The surface this nanobody covers on its target, a peptidyl-prolyl cis-trans isomerase, is a patch of aromatic and aliphatic side chains on strands and loops, bordered by polar residues and a histidine-rich tail.

Target sequence: MTAIANNHVVSFHYKLTNAEGETLDQSQGEPLAYLHGAGNIIPGLENALTGKAVGDKFTVNVPAAEGYGEYNPDLVQEVPAQMFQGVENIQPGMQFQAQTDDGVQIVTVKAVEGDNIVVDANFPLAGQDLTFEVEIVEIRDASQEELDHGHVHGVGGHHH

Starting nanobody: QVQLQESGGGLVQAGGSLRLSCTTSGFTRRIRALSWFRQAPGEEREFVGAIDWLGGSTYYADSVKGRFTISRDNAKNTFYLQMNSLKTEDTAVYYCAALVIIFNDPYNANNYHYWGQGTQVTVSS

Modelled complex:
């Protein structure tokens, strides 16, 4: 049995849950494919798939640092409500695009405090430990074109 | 449940412009990026461009760089593809798609779980 290694294209099924048992995502009918060793999927999942073979079924716990990152409280800021002119009745949970030095970011309103709005620029899953249920379906060598581009090409044109 | 619907396709002369819209609903923490793909008859779906929610970064296929621009309307859950200087080889069905959270690679159509039904763009000479 071929074991998953760098430069393989791996097809797999998964179900992703958080620590509270909420299903966050799962494959839907067709397996999903990625190029192993290219950073195409989150690090904790990629690391756990290394060495697995077709037909393996397993559960992986991915700590936040290997998933979507640790929660960073420095990304929480208080901004003047005037920055939201044209928006009525701002509520916690609302999301907005904000222009930053690094480009456009999505921020989430955490609180409305009088003339100030508390916003949070963390990715919504930052700080969360994750659980994956995984089944490996197929492993193949990547083509030279896939290696040159760093991602899967063409193979899944019939997938959906 | 995430749903996507394209609009704005049509017939246009070479050198002209079109603006495609993708209306989105049901977005959750499961979605990482929004992308445009296109498919000409007899071809596989080709990546056109993407915007990544995390960094606000845009990515474009080399064939459309400098001519196509992706943007998002904060107020309307709407994602746009502005297509300028259109060429006959841009003729295709255009699809918007959403990249799920486990994937970082916006170029690979196989990583996309959620797709619109497509809108036809025809560029005549």
């Amino acid at each position: 049995m071929t074991a998953i290694a760098n430069n393989h294209v791996v097809s797999f099924h998964y179900k992703l849950t958080n620590a509270e048992g909420e299903t966050l995502d799962q494959s839907q009918g067709e397996p999903l494919a990625y190029l192993h060793g290219a950073g195409n999927i989150i690090p904790g999942l990629e690391n756990a798939l290394t060495g697995k073979a077709v037909g393996d079924k397993f559960t992986v716990n991915v700590p936040a640092a290997e998933g979507y990152g640790e929660y960073n409280p420095d990304l929480v800021q208080e901004v003047p409500a005037q920055m939201f002119q044209g928006v009525e009745n701002i509520q916690p949970g609302m999301q907005f695009q904000a222009q930053t030095d690094d480009g456009v970011q999505i921020v989430t309103v955490k609180a409305v405090e009088g003339d100030n709005i508390v916003v949070d620029a963390n990715f919504p899953l930052a700080g969360q430990d994750l659980t994956f249920e995984v089944e490996i379906v197929e492993i193949r060598d990547a083509s030279q074109e896939e290696l040159d581009h760093g991602h899967v090409h063409g193979v899944g044109g019939h997938h959906h | 449940q995430v749903q996507l619907q394209e609009s704005g396709g049509g017939l246009v002369q070479a050198g002209g412009s079109l603006r495609l819209s993708c209306t989105t609903s049901g977005f959750t923490r499961r979605i990482r990026a929004l992308s445009w793909f296109r498919q000409a008859p007899g071809e596989e779906r080709e990546f056109v461009g993407a915007i990544d929610w995390l960094g606000g970064s845009t990515y474009y296929a080399d064939s459309v760089k400098g001519r196509f621009t992706i943007s998002r309307d904060n107020a309307k859950n709407t994602f746009y593809l502005q297509m300028n200087s259109l060429k006959t080889e841009d003729t295709a069905v255009y699809y918007c798609a959403a990249l799920v959270i486990i994937f970082n690679d916006p170029y690979n159509a196989n990583n996309y779980h959620y797709w619109g039904q497509g809108t036809q763009v025809t560029v005549s000479s």

Numbering is sequential along each chain and follows no antibody scheme. At the start, the binder's CDR3 sets Ile101, Ile102 and Phe103 against the hydrophobic patch, while Asn104 hydrogen-bonds to the backbone of target Gly39 and Asn40. CDR1 meets target Glu22, Leu24 and Asp25, and CDR2 rests on target Ile106 and Phe123.

Every structure and outcome here is computed, and none rests on a binding measurement. Each trial alters the current lead, the best design so far, which is initially the starting nanobody.

## Trial 1

What happens on changing binder Arg30 to Tyr, Ile101 to Phe and Phe103 to Gln?

Prediction: Computed binding goes down. The variant has no reliable pose, so only the old contacts offer clues: Arg30 lies on target Leu24 and Asp25, Ile101 on target Leu16, Tyr68 and Leu125, and Phe103 on target Leu32 and Ile41. Added bulk or polarity may disturb this packing.

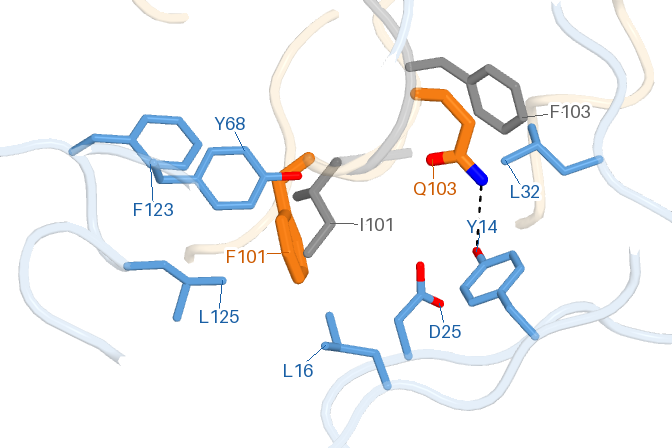
Ile101 to Phe and Phe103 to Gln near target Leu32, Tyr68 and Leu125, with old side chains gray, new ones orange and target residues blue. Each close-up shows one of several predicted models, with close polar atoms joined by dashes; the discussion ignores those that don't recur across predictions.

## Trial 2

How does the binder fare with Phe103 to Leu, Asp105 to Gln and His113 to Gln?

Prediction: It comes out behind. In the current lead, Phe103 and His113 both press on target Leu32, while Asp105 only grazes target Asn40 and His151. Removing both rings could leave Leu32 poorly covered, but the variant cannot be placed with confidence.

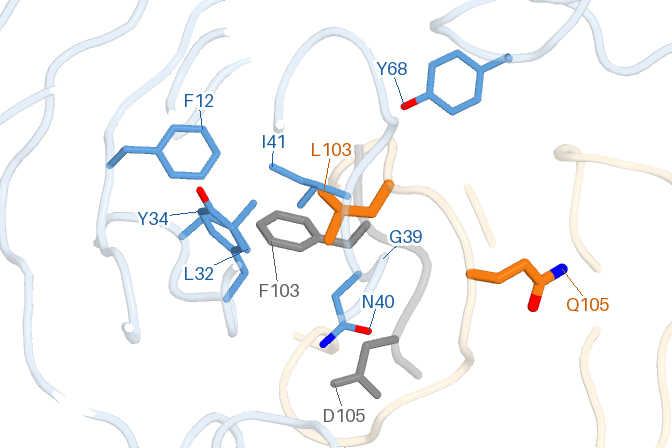
Phe103 to Leu and Asp105 to Gln, with target Leu32, Asn40 and Ile41.

## Trial 3

What follows from Arg29 to Lys and Phe103 to Leu in the binder?

Prediction: A predicted loss. Arg29 forms a salt bridge with target Glu22 and leans on Pro124 and Leu125. Lysine keeps the charge and leucine stays hydrophobic, so shape may matter at one or both sites, though no dependable pose shows how.

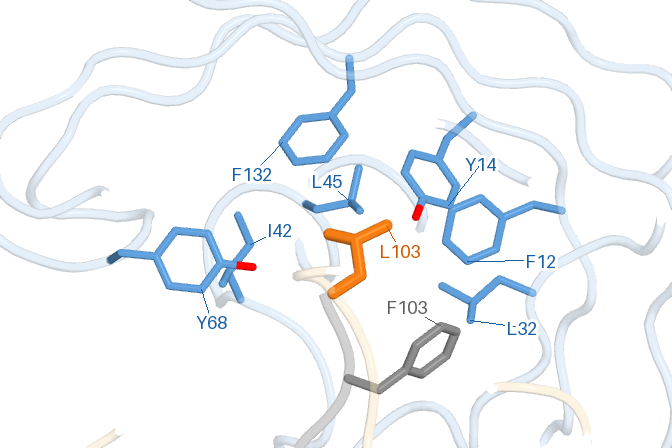
Phe103 to Leu among target Phe12, Tyr14 and Leu32.

## Trial 4

What is the effect of binder Val100 to Arg with Asp105 to Lys?

Prediction: A large predicted gain, and this becomes the current lead. Val100 scarcely reached target Tyr14 and Asp25. Arg100 forms a salt bridge with Asp25, hydrogen-bonds to Tyr14 and the Gln26 backbone, and lies against Leu32. Its long stem and charged tip appear to suit this boundary between greasy and polar surface.

Lys105 adds a hydrogen bond to the backbone of target Ala38, and binder Asn111 gains one to target Asn40, although Ile101 leaves target Leu16. The two changes share the credit and are carried forward together.

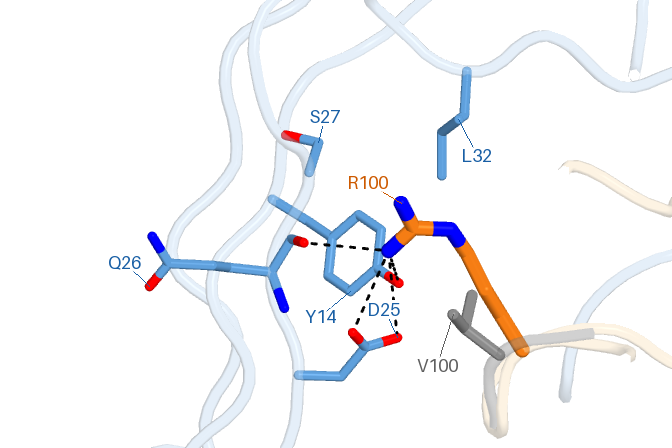
Val100 to Arg beside target Tyr14, Asp25, Gln26 and Leu32.

## Trial 5

Where do Leu54 to Ala, Gly56 to Glu and Arg100 to Lys leave the binder?

Prediction: Far behind in the prediction. The pose shifts, Ala54 loses target Phe123, and Glu56 makes little contact. Lys100 keeps the bond to the backbone of target Gln26 but loses Tyr14, Asp25 and Leu32, suggesting that positive charge alone cannot replace arginine's broad hydrogen-bonding tip.

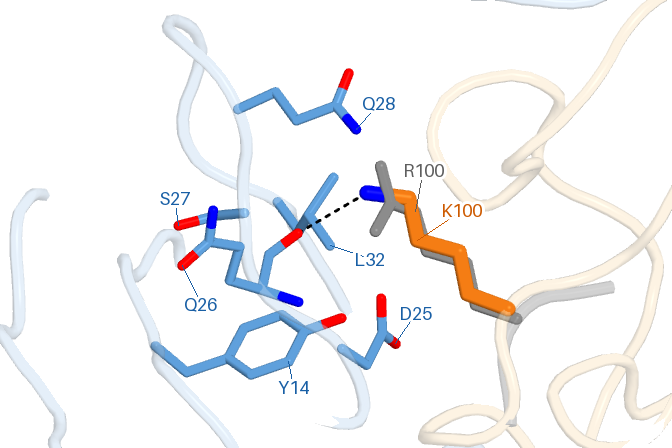
Arg100 to Lys, with target Tyr14, Asp25 and Gln26.

## Trial 6

How does the binder respond to Arg100 to Phe and Lys105 to Gln?

Prediction: Computed binding goes down sharply. No trustworthy pose emerges. Phenylalanine cannot supply arginine's polar links to target Tyr14, Asp25 and Gln26, and the shorter, neutral glutamine may miss the backbone of target Ala38.

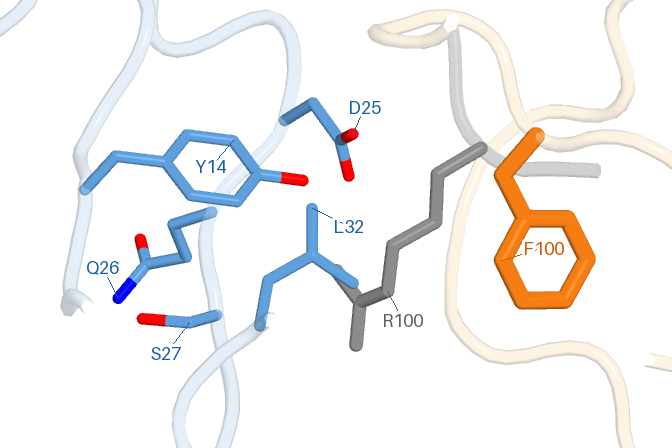
Arg100 to Phe near target Tyr14, Asp25 and Leu32.

## Trial 7

What comes of binder Leu54 to Ser, Arg100 to Gly and Asn110 to Ser?

Prediction: The variant is far inferior by the score. In a shifted pose, Ser54 still meets target Phe123 and Ser110 still meets target Val152. Gly100, with no side chain, holds no lasting contact, which makes the missing arginine network the likeliest cause.

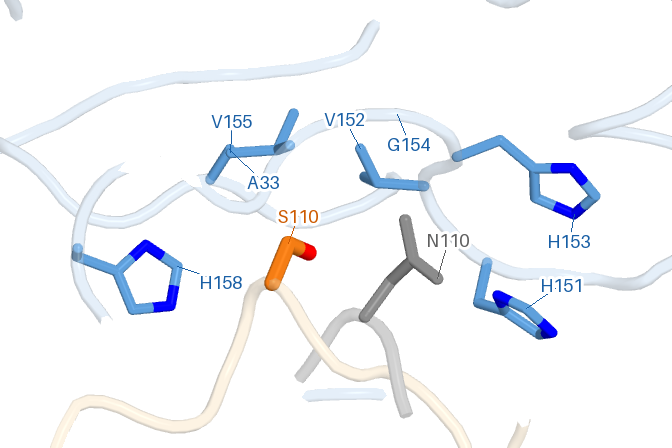
Asn110 to Ser beside target His151, Val152 and His153.

## Trial 8

What if the binder takes Leu54 to Trp, Arg100 to Tyr and Ile102 to Pro?

Prediction: A large predicted loss. Ile102 normally nestles against target Phe12, Tyr14 and Phe132 and pairs its backbone with that of target Ile42. Proline lacks a backbone NH and could break that pairing, while Tyr100 cannot form the salt bridge. The new pose is too uncertain to confirm either idea.

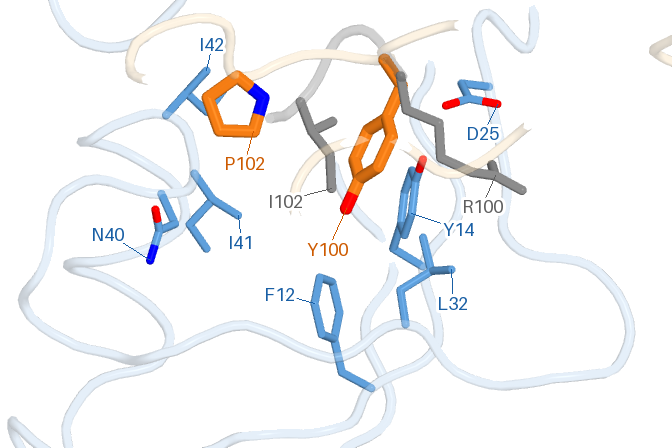
Ile102 to Pro and Arg100 to Tyr, laid onto the earlier design's pose, near target Tyr14, Asp25 and Ile42.

## Trial 9

How does a binder with Leu54 to Arg and Arg100 to Pro compare?

Prediction: It comes out far behind. Arg54 stays on target Phe123, but Pro100 merely brushes target Tyr14, Asp25 and Leu32. The pose moves and binder Asn111 lets go of target Asn40. Proline's compact, nonpolar ring seems unable to do arginine's work.

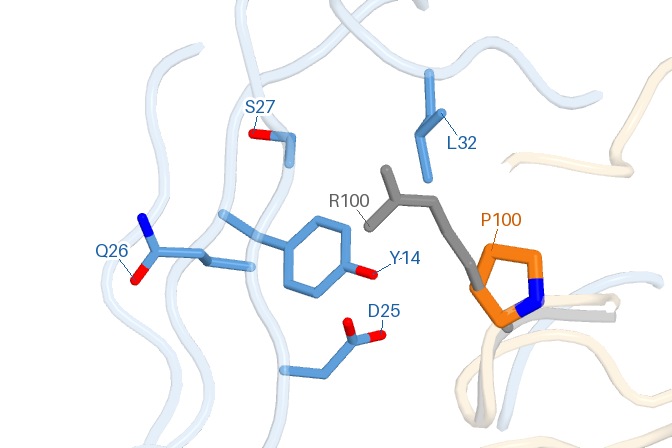
Arg100 to Pro, with target Tyr14, Asp25 and Leu32.

## Trial 10

What do Arg30 to Tyr, Phe103 to Gln and Asn108 to Asp do for the binder?

Prediction: Computed binding is about level, and the current lead stays. Tyr30 trades a hydrogen bond to the backbone of target Leu24 for added packing on Pro124 and Leu125. Gln103 keeps target Leu32 but loses Ile41, and Asp108 settles against target His151. Gains and losses may cancel. Two of these changes also appeared in trial 1, so that loss may reflect Phe101 or the different parent design.

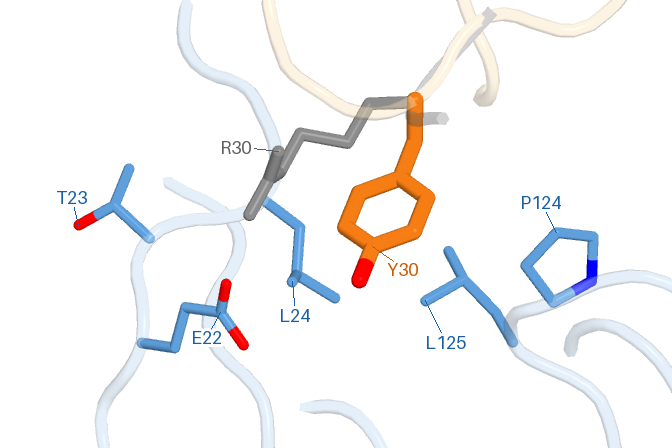
Arg30 to Tyr beside target Leu24, Pro124 and Leu125.

## Trial 11

What results from binder Asn104 to Leu with Asn108 to Asp?

Prediction: Computed binding goes down steeply. Asn104 hydrogen-bonds to the backbone of target Gly39 and Ile41, which leucine's side chain cannot do, and the variant finds no convincing pose. Since Asp108 was tolerated in trial 10, losing the amide at 104 is the more plausible cause.

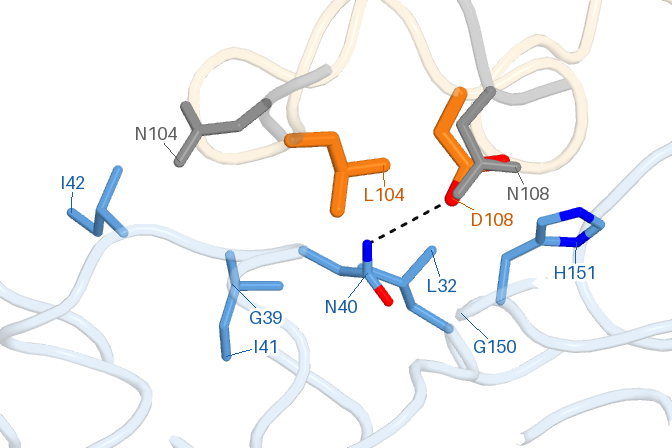
Asn104 to Leu and Asn108 to Asp, with target Gly39, Asn40, Ile41 and His151.

## Trial 12

How do Thr58 to Tyr, Arg100 to Tyr and Phe103 to Trp affect the binder?

Prediction: By the score, it is far inferior. In a shifted pose, Tyr58 gains a hydrogen bond to target Gln97 and Trp103 spreads over target Tyr34, Asn40 and Ile41, but Tyr100 hardly reaches target Asp25. The new aromatic contacts apparently cannot make up for the lost arginine network and reduced packing on target Ile106 and Phe123.

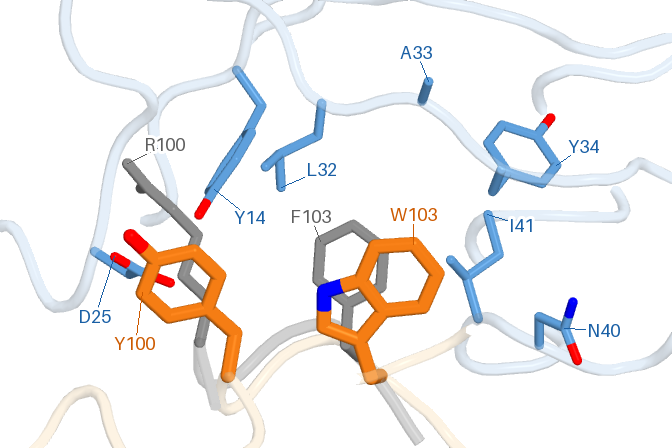
Phe103 to Trp and Arg100 to Tyr near target Asp25, Tyr34 and Ile41.

## Trial 13

What is expected from binder Leu54 to Tyr and Tyr114 to Ala?

Prediction: Essentially a tie, so neither change is kept. Tyr54 retains target Phe123, adds Ile106 and Pro124, and hydrogen-bonds to Gln95. However, the pose shifts and binder Trp53 loses target Ile106 and Phe123, so one ring may simply take over from another. Position 114 has no stable target contact before or after.

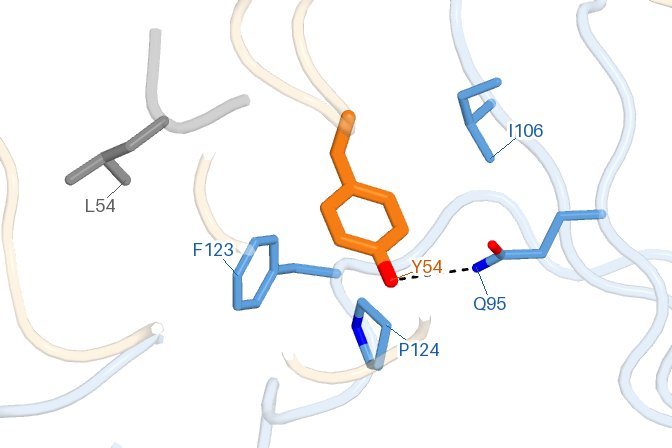
Leu54 to Tyr, with the old binder laid onto the new pose, near target Gln95, Ile106 and Phe123.

## Trial 14

Where does the binder stand after Lys105 to Met and Tyr112 to Asn?

Prediction: It suffers a large predicted loss. Methionine lacks the amino group with which Lys105 bonds to the backbone of target Ala38. Tyr112 has no persistent target contact but might support the shape of CDR3. The variant's placement is uncertain, and either change could be responsible.

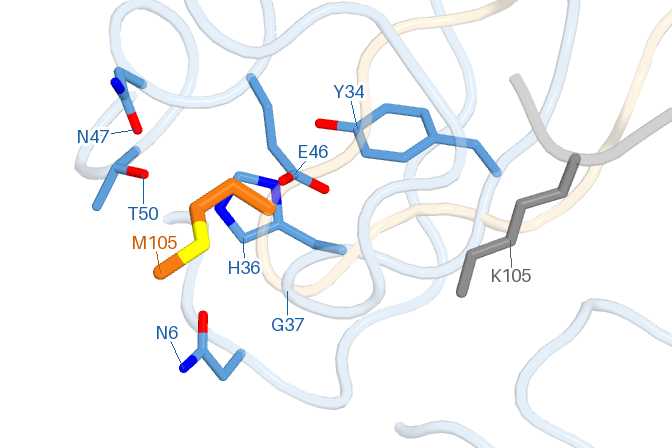
Lys105 to Met, laid onto the earlier design's pose, with target Tyr34, His36 and Gly37.

## Trial 15

What happens with binder Ile102 to Leu and Asn108 to Leu?

Prediction: Computed binding hardly moves, and the current lead stands. Leu102 keeps target Tyr14, Phe132 and the backbone pairing with Ile42, exchanges Phe12 for Ile41, and loses the bond to Tyr68. Leu108 rests on target His151. The aromatic cluster seems to accept another aliphatic side chain of the same size.

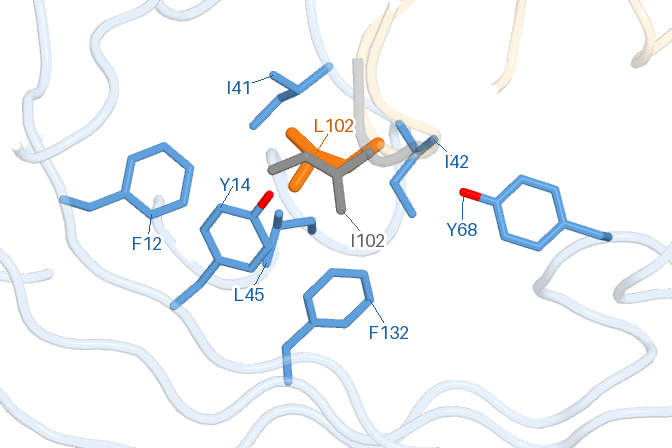
Ile102 to Leu among target Phe12, Tyr14, Ile41 and Phe132.

## Trial 16

How does the binder do with Thr58 to Asp, Asn108 to Asp and Asn110 to Gly?

Prediction: It comes out ahead and becomes the current lead, with all three changes kept. Asp58 touches target Val104 as threonine did, Asp108 makes fuller contact with target His151, and Gly110 largely releases target Val152. An acid may suit the histidine-rich tail and glycine may relax the loop, but these modest contact differences do not clearly explain the gain.

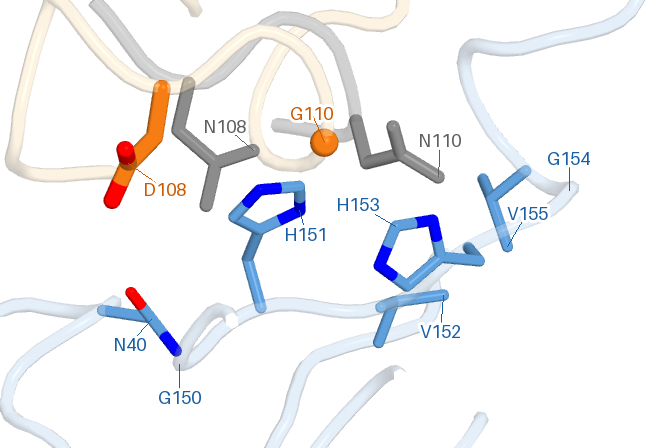
Asn110 to Gly and Asn108 to Asp beside target His151 and Val152.

## Trial 17

What follows from binder Leu54 to Arg, Asn104 to Tyr and Lys105 to Asp?

Prediction: The variant is inferior by the score. The pose shifts, and Arg54 leaves target Tyr68 and Phe123 for a backbone pairing with Ile106. Tyr104 keeps its backbone link to target Asn40 but loses the bonds to Gly39 and Ile41. Asp105 gives up target Ala38 and lies on Asn40 and His151. A looser grip on this target loop is a plausible reason.

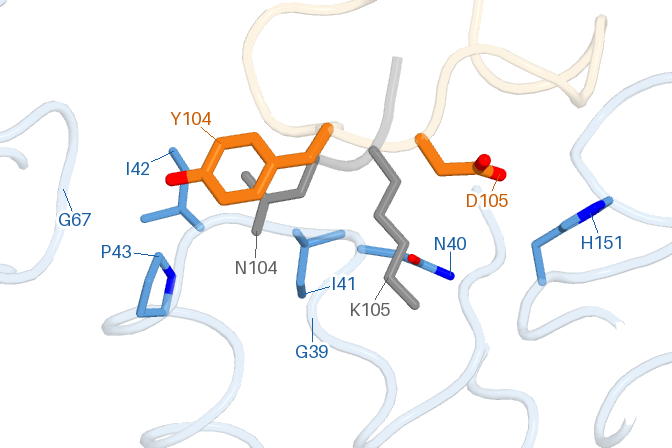
Asn104 to Tyr and Lys105 to Asp near target Gly39, Asn40, Pro43 and His151.

## Trial 18

What is the effect of binder Asp58 to Phe with Ile101 to Met?

Prediction: No appreciable difference, and neither change is kept. Met101 reproduces isoleucine's contacts with target Tyr68, Phe123 and Leu125, as a flexible hydrophobic chain might. Phe58 extends from target Val104 to Gln97 and Ile106, yet the wider contact brings no net predicted gain.

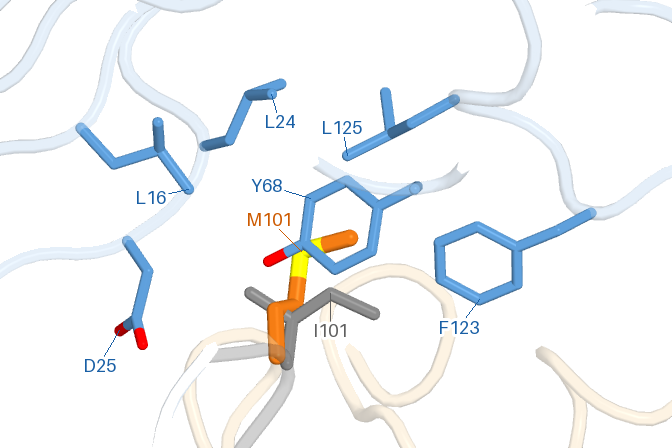
Ile101 to Met among target Tyr68, Phe123 and Leu125.

## The resulting design

The best design overall comes from trial 16. It carries Thr58 to Asp, Val100 to Arg, Asp105 to Lys, Asn108 to Asp and Asn110 to Gly, and is far ahead of the start in the prediction, with a confidently modelled interface.

Final sequence: QVQLQESGGGLVQAGGSLRLSCTTSGFTRRIRALSWFRQAPGEEREFVGAIDWLGGSDYYADSVKGRFTISRDNAKNTFYLQMNSLKTEDTAVYYCAALRIIFNKPYDAGNYHYWGQGTQVTVSS

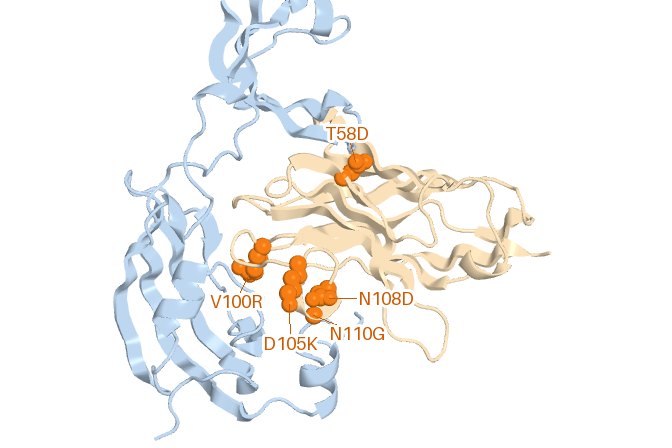
The whole final complex, with the target pale blue, the binder pale orange and side chains that differ from the start as orange spheres.

## What this target wants

The predictions favor a CDR3 with a hydrophobic center and polar anchors on either side. One anchor is Arg100, facing target Tyr14, Asp25 and Gln26. The other is Asn104 with Lys105, hydrogen-bonding to the target backbone from Ala38 to Ile41. Between them, Ile or Met fits at 101 and Ile or Leu at 102. Phe103 covers target Leu32 and Ile41, though Gln is tolerated in one combination.

At the edges, the predictions favor binder Asp58, Asp108 and Gly110 as a set, while extra aromatic contact at 30, 54 or 58 brings no net benefit in the combinations tried. They argue against proline at 102 and against replacing Arg100 (even with Lys), Asn104 or Lys105. Every variant that does so falls behind, although each also carries other changes.